# Shaping a helical minibinder for a Candida PBDC1 homolog

How does a small helical protein cover an oily surface that has charges all around it? That is the problem at this site on the PBDC1 homolog from Candida, where aromatic and aliphatic side chains lie among glutamates, lysines and arginine. A binder must bury the nonpolar parts without stranding the charged ones.

Target sequence: MSEFIVGGQAIDPEKAENMEEIEMQFAVKAVHQAETYWSLLEKVPGSQLRLTKYDDDIFSKLLLDFPEFKEKSAAASINEDEMKSSQGKAKWRSFIESFSDIEEFNFGTLLRLKADQEYGQDTTMFAVRMQFYAIEIARNRYGLNDWIYESAKKNAEK

Starting binder, 70 residues: MKRLFLLLARILIKRLESIPPEDLDFFDMIELRYAYRVFVELEKQGDEDSRKAYRQAKEALEKVERKLNQ

All structures and binding changes here are computed predictions, not measurements. Each design mutates the template, meaning the best binder so far, and is compared with it.

## 1. L4V

Binder L4, early in helix 1, rests against target E35 and Y119. If L4V went into the binder, would the predicted complex be more or less stable?

Result: Much less stable, with no reliable placement on the target. Valine branches right beside the backbone, which may fit poorly at this point in the helix. The template is unchanged.

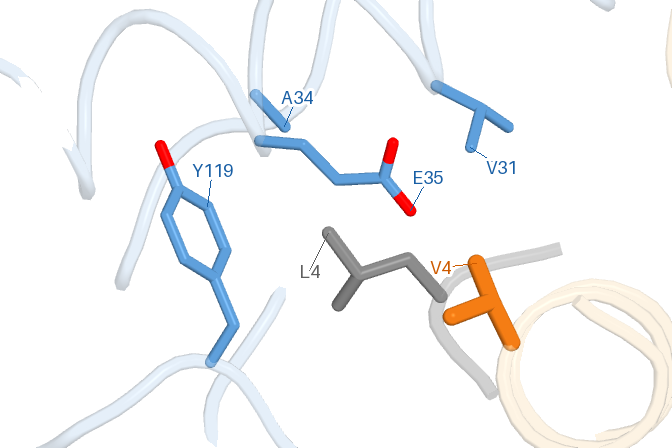
L4V near target V31, A34, E35 and Y119, with the old side chain gray, the new one orange and target residues blue. These views use one predicted model apiece and draw its polar contacts as dashes; the text goes by what most predictions agree on, which may be fewer bonds.

## 2. R10S and D25Y

Binder R10 in helix 1 only grazes target Q121, while D25, in a loop, forms a salt bridge with target K89. Is R10S with D25Y a neutral change for predicted binding?

Result: No, it is highly detrimental, and the binding position becomes uncertain. Tyrosine cannot replace the charge pair, and serine is a weaker helix former, so either could be responsible. Both are dropped.

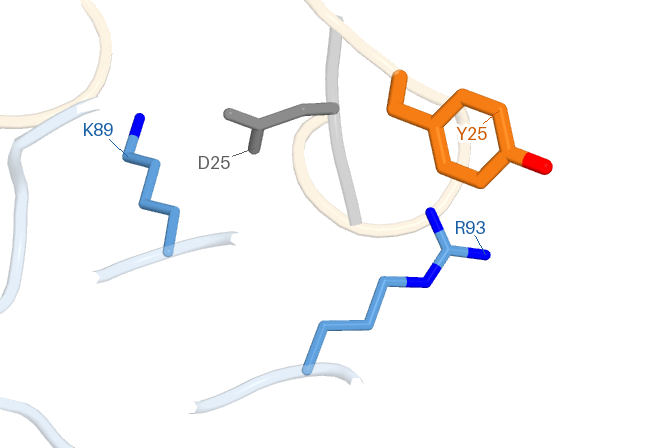
D25Y, laid onto the template's pose, near target K89 and R93.

## 3. R37K and K44I

In helix 2, binder R37 lies against target E23 and F26, forming both a salt bridge and a backbone hydrogen bond with E23. Binder K44 touches target M24. Is predicted binding lower or higher after R37K and K44I?

Result: Lower, and no dependable arrangement emerges. Lysine keeps the charge but lacks arginine's flat end, which may pack better here. Isoleucine could equally be at fault. Neither is kept.

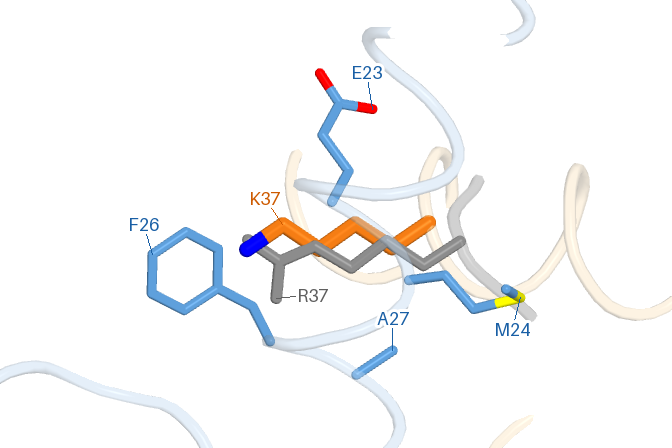
R37K near target E23, M24, F26 and A27.

## 4. F27M

Binder F27 in helix 2 nestles among target K89, W92, R93, I96 and V128. Does F27M sacrifice predicted binding strength?

Result: Yes, a great deal, and the binder loses its defined placement. Methionine is also hydrophobic, so the pocket probably favors the breadth and rigidity of a ring. F27 stays.

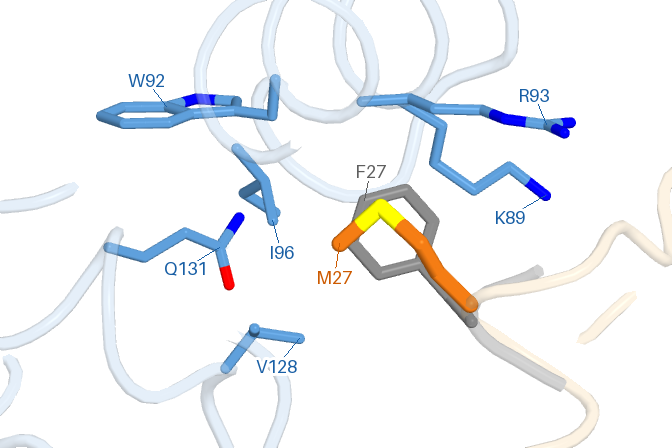
F27M among target K89, W92, R93, I96, V128 and Q131.

## 5. M1R and D25E

Binder M1 touches target V28, V31 and H32, and makes a backbone hydrogen bond with target E35. Binder D25 pairs with target K89. Do M1R and D25E make a better binder in the model?

Result: No, a worse one, with no clear docking position. Arginine brings charge to a largely nonpolar patch, and glutamate's extra length could misalign the salt bridge. Their effects cannot be separated, and both are discarded.

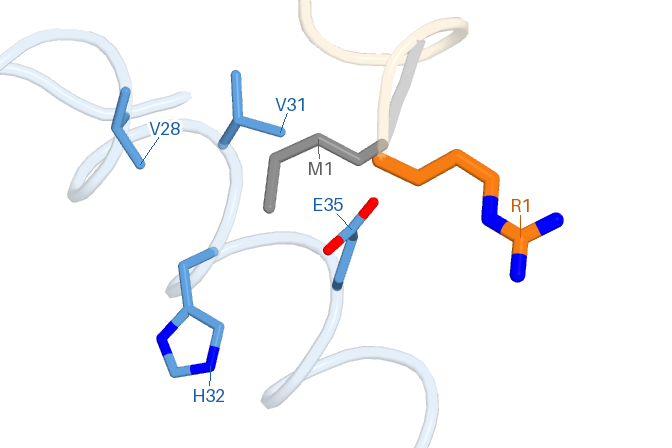
M1R near target V28, V31, H32 and E35.

## 6. E65V

Binder E65, in helix 3, touches target F4. In what direction, if any, would E65V move predicted binding?

Result: No direction; it stays about level. Valine still meets target F4, which suggests this contact needs no charge. Elsewhere, binder R37 gains target E20 but loses target F26 and the E23 salt bridge, and binder M1 leaves target H32. The template stands.

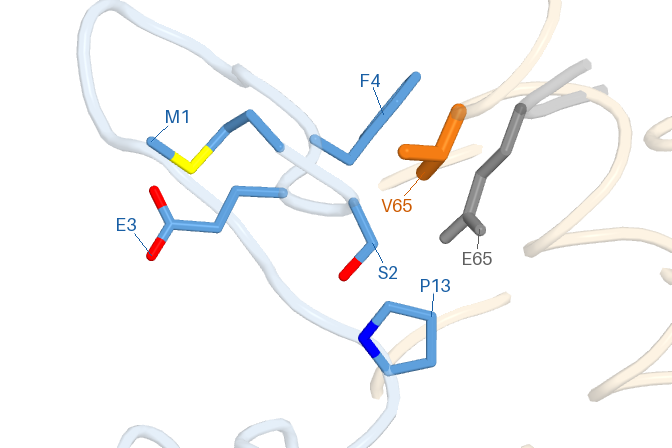
E65V near target M1, S2, E3, F4 and P13.

## 7. L7N

Binder L7 in helix 1 sits against target Y119, G120, Q121 and T124. With L7N, would the modelled complex be more or less stable?

Result: Far less stable, and its geometry is unresolved. Asparagine probably cannot supply leucine's nonpolar cover over this loop, and it supports a helix less well. L7 is retained.

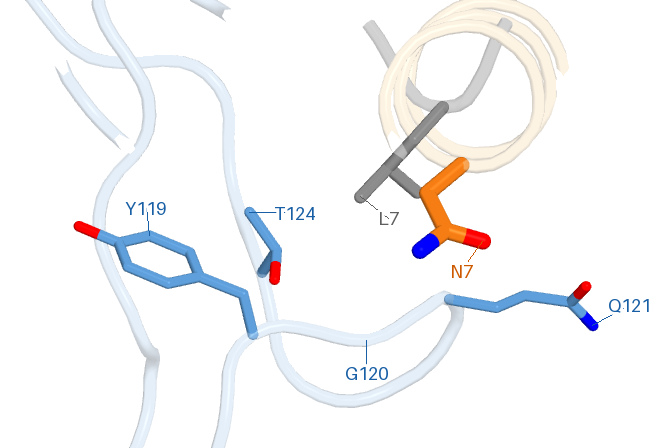
L7N near target Y119, G120, Q121 and T124.

## 8. L12F

Binder L12, also in helix 1, contacts target F126. Is L12F neutral as far as predicted binding goes?

Result: No, it is strongly detrimental, leaving no trustworthy pose. Binder L8, I11, I30, E31 and Y34 already surround target F126, so another ring may simply have no room. The mutation is set aside.

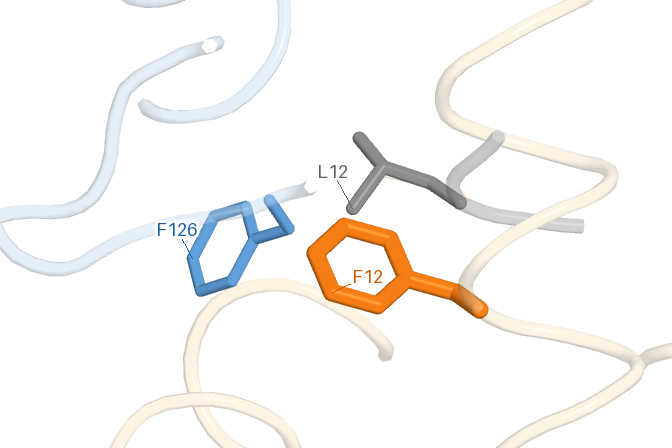
L12F beside target F126.

## 9. L7P

Binder L7 covers target Y119 to Q121 and T124 from within helix 1. Is expected binding lower or higher after L7P?

Result: Much lower, with no settled complex. Proline lacks the backbone NH that a helix needs beyond its first turn, so it likely distorts helix 1 while also removing leucine's packing. The template keeps L7.

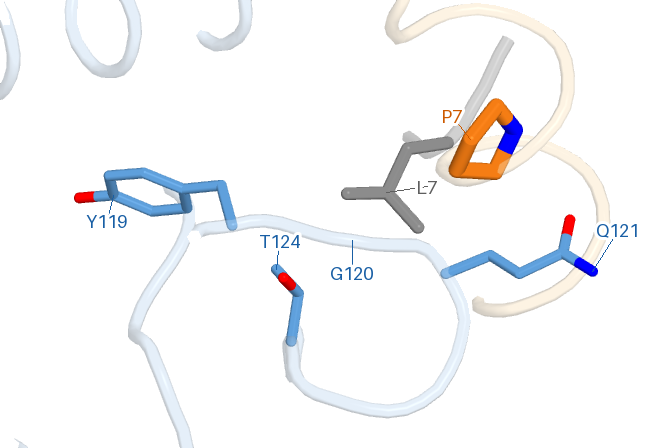
L7P near target Y119, G120, Q121 and T124.

## 10. K44P and L68F

Binder K44 in helix 2 meets target M24, and L68 in helix 3 just brushes target I5. Do K44P and L68F sacrifice predicted binding strength?

Result: Yes, heavily, and the binder cannot be placed with confidence. Proline could disrupt helix 2, but the added bulk at 68 cannot be ruled out. Neither goes forward.

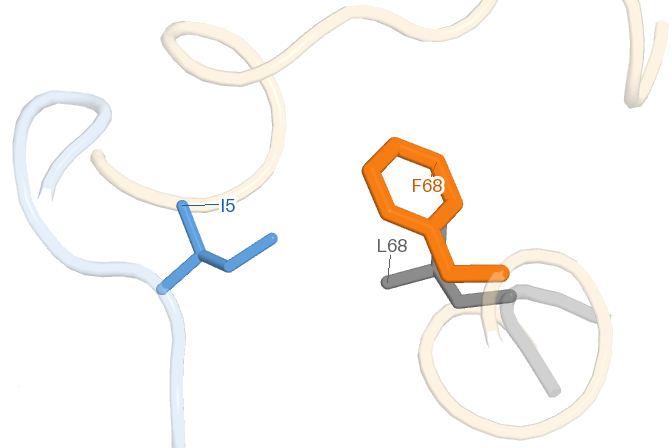
L68F, laid onto the template's pose, near target I5.

## 11. L4F

Binder L4 leans on target E35 and Y119. Does L4F make a better binder, by prediction?

Result: No, it is about the same. The ring keeps both contacts and adds target A34, while binder L7 reaches target L110 and binder R10 settles against target Q121. There seems to be room for bulk here, but no reward for it. The template is unchanged.

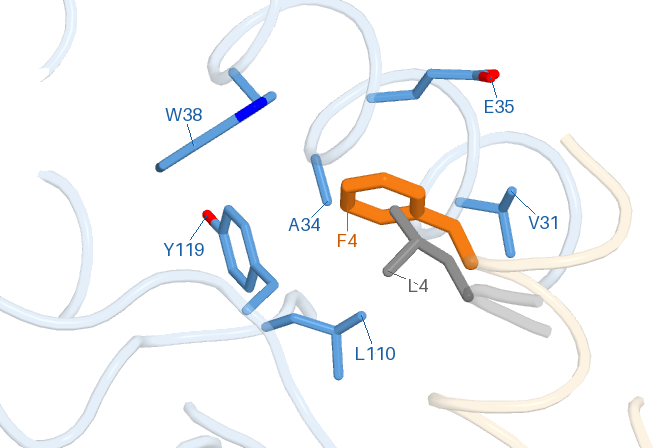
L4F near target V31, A34, E35, W38, L110 and Y119.

## 12. E65W

Binder E65 lies against target F4 from helix 3. Which way, if any, would E65W move computed binding?

Result: Neither way to speak of. Tryptophan finds no lasting target contact, and binder R37 loses its salt bridge to target E23. Since valine is also neutral, position 65 probably contributes little. E65 remains.

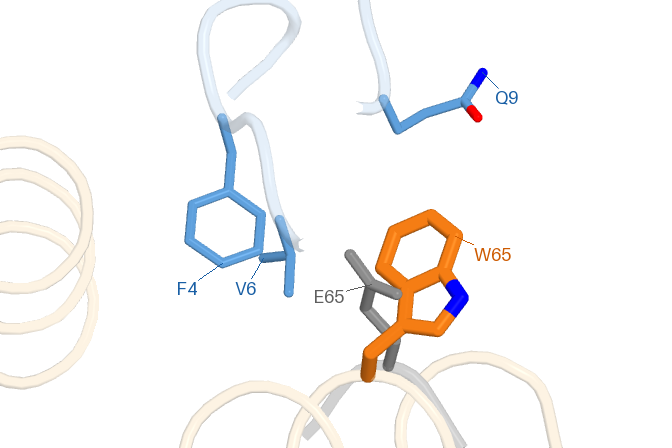
E65W near target F4, V6 and Q9.

## 13. R37Y

Binder R37 packs against target E23 and F26, holding E23 through a salt bridge and a backbone hydrogen bond. With R37Y, would the predicted complex be more or less stable?

Result: Much more stable. Tyrosine still touches both residues but makes neither polar bond, and binder R33 lets go of target F26. A rigid ring against this partly aromatic surface seems worth more than the charge pair. This design becomes the template.

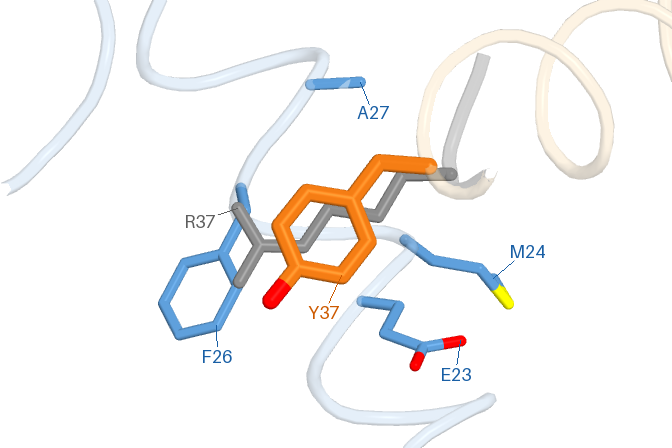
R37Y near target E23, M24, F26 and A27.

## 14. I30T and K44R

In helix 2, binder I30 touches target F126 and K44 touches target M24. Is I30T with K44R a neutral change for predicted binding?

Result: No, it is beneficial. Both contacts persist. Binder F26 shifts from target I96 to N106 and V128, and binder I11 loses target M125. The smaller threonine may let the neighboring ring reseat, though neither mutation can be credited alone. Both enter the template.

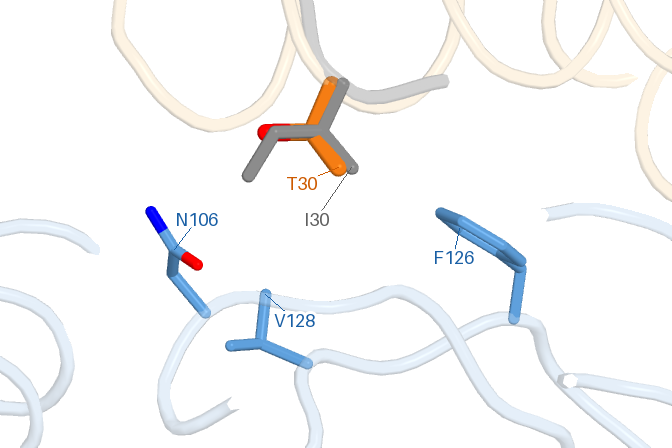
I30T near target N106, F126 and V128.

## 15. L7R and R15L

Binder L7 rests on target Y119, G120, Q121 and T124. Further along helix 1, R15 touches target K84, putting two positive charges close together. Is modelled binding lower or higher after L7R and R15L?

Result: Far lower, with no reliable pose. Any relief of repulsion at 15 is not enough. The earlier losses at 7 make L7R a likely cause, but R15L is never tested alone. Both are dropped.

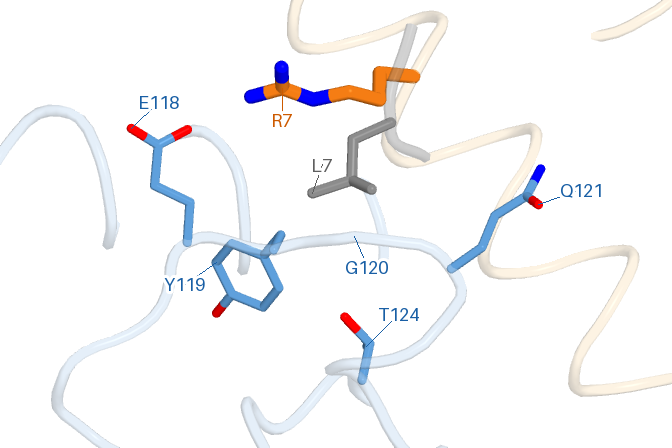
L7R near target E118, Y119, G120, Q121 and T124.

## 16. L8I

Binder L8 in helix 1 fits among target A27, V31, L110 and F126. Does L8I sacrifice expected binding strength?

Result: Yes, sharply, and the docking position becomes unclear. The two residues are isomers, so shape is the likely issue: isoleucine branches nearer the backbone and may not fill the same hollow. L8 stays.

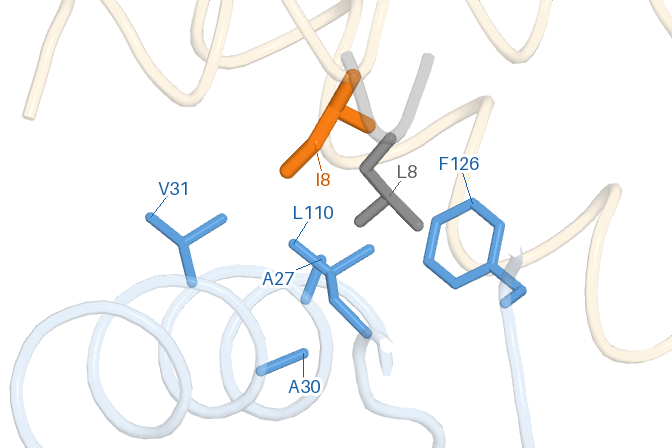
L8I among target A27, A30, V31, L110 and F126.

## 17. L4P

In the current template, binder L4 contacts target A34, E35 and Y119. Does L4P make a better binder in the model?

Result: Yes, it does. Proline sits against target V31 and E35, binder M1 takes over target A34 and Y119, and binder F5 gains target V28. Binder L7 leaves target Y119, and the hydrogen bonds from binder M1 to target E35 and binder R3 to target Y119 disappear.

Proline is often comfortable in a helix's first turn, and here it may help the binder's tip repack. That could explain why it differs from valine at 4 and from proline at 7. L4P joins the template.

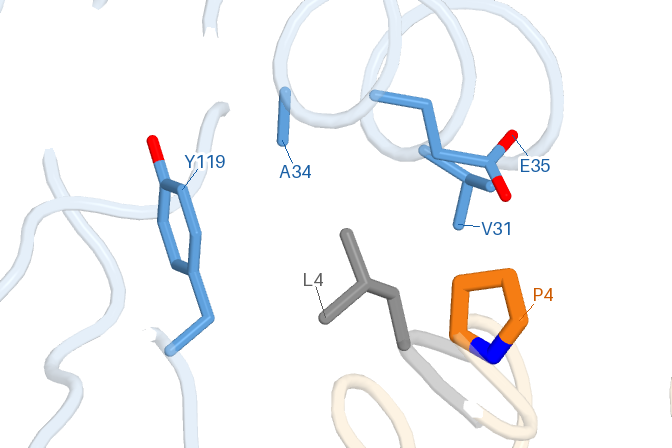
L4P near target V31, A34, E35 and Y119.

## 18. F26V

Binder F26 in helix 2 lies against target R93, N106 and V128. In what direction, if any, would F26V move predicted binding?

Result: Steeply downward. Valine only skims target R93, apparently too short to span the surface the ring covered. Binder Y34 gains target A27, while binder M29 loses target V6. The template keeps F26.

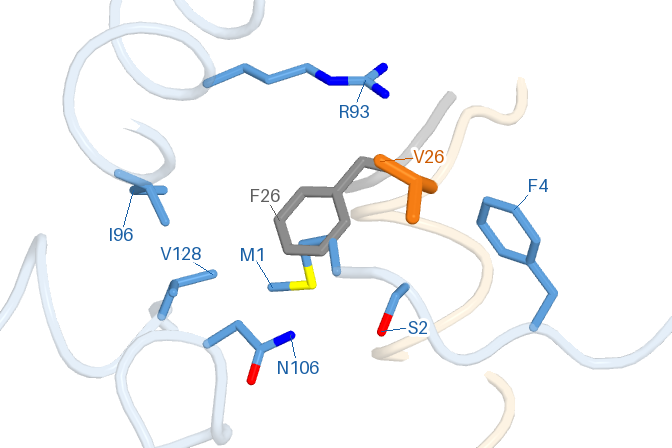
F26V near target R93, I96, N106 and V128.

## 19. Y54L

Binder Y54 in helix 3 makes only glancing contact with target P13. With Y54L, would the computed complex be more or less stable?

Result: Much less stable. Leucine has no persistent target contact. Binder L8 loses target A27 and L110, binder V40 trades target M24 for E20, and binder L61 gains target F4. The faint original contact does not explain so large a loss; tyrosine may instead help position the binder's helices. Y54 is retained.

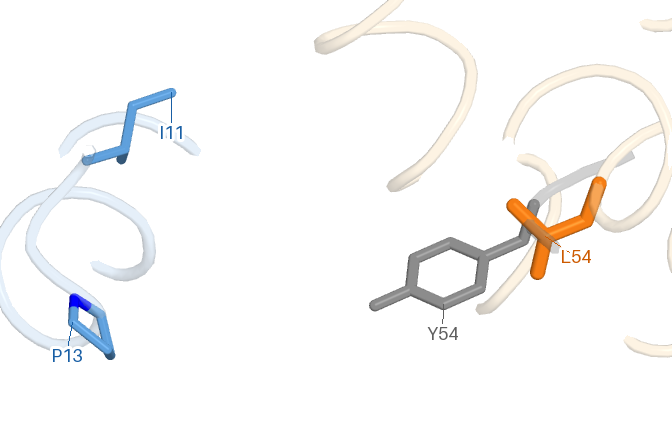
Y54L near target I11 and P13.

## What does this target want from a binder?

The best design is design 17, carrying L4P, I30T, R37Y and K44R. It is predicted to bind far better than the start, with a confidently modelled interface.

Final binder: MKRPFLLLARILIKRLESIPPEDLDFFDMTELRYAYYVFVELERQGDEDSRKAYRQAKEALEKVERKLNQ

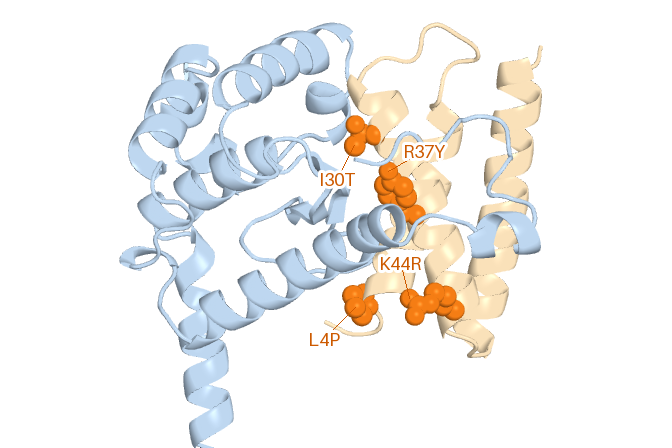
The final complex, with the target pale blue, the binder pale orange and side chains that differ from the start as orange spheres.

The predictions favor a closely fitted nonpolar face on helix 1: leucine at binder 7 against target G120 and Q121, at 8 among target A27, V31, L110 and F126, and at 12 beside target F126. At binder 4 they favor proline, tolerate phenylalanine and disfavor valine.

On helix 2 they favor rings: phenylalanine at 26 and 27 around target R93 and V128, and tyrosine at 37 against target E23 and F26. Threonine at 30 and arginine at 44 help as a pair. Binder Y34 also contacts target F126, and binder D25, D28 and E31 form salt bridges with the target's K89 or K84, though none of these is tested alone.

On helix 3, binder 65 accepts varied side chains, while Y54 appears important despite little contact. The predictions advise against polar residues or proline at 7, isoleucine at 8, a ring at 12, and aliphatic replacements for the rings at 26, 27 and 54.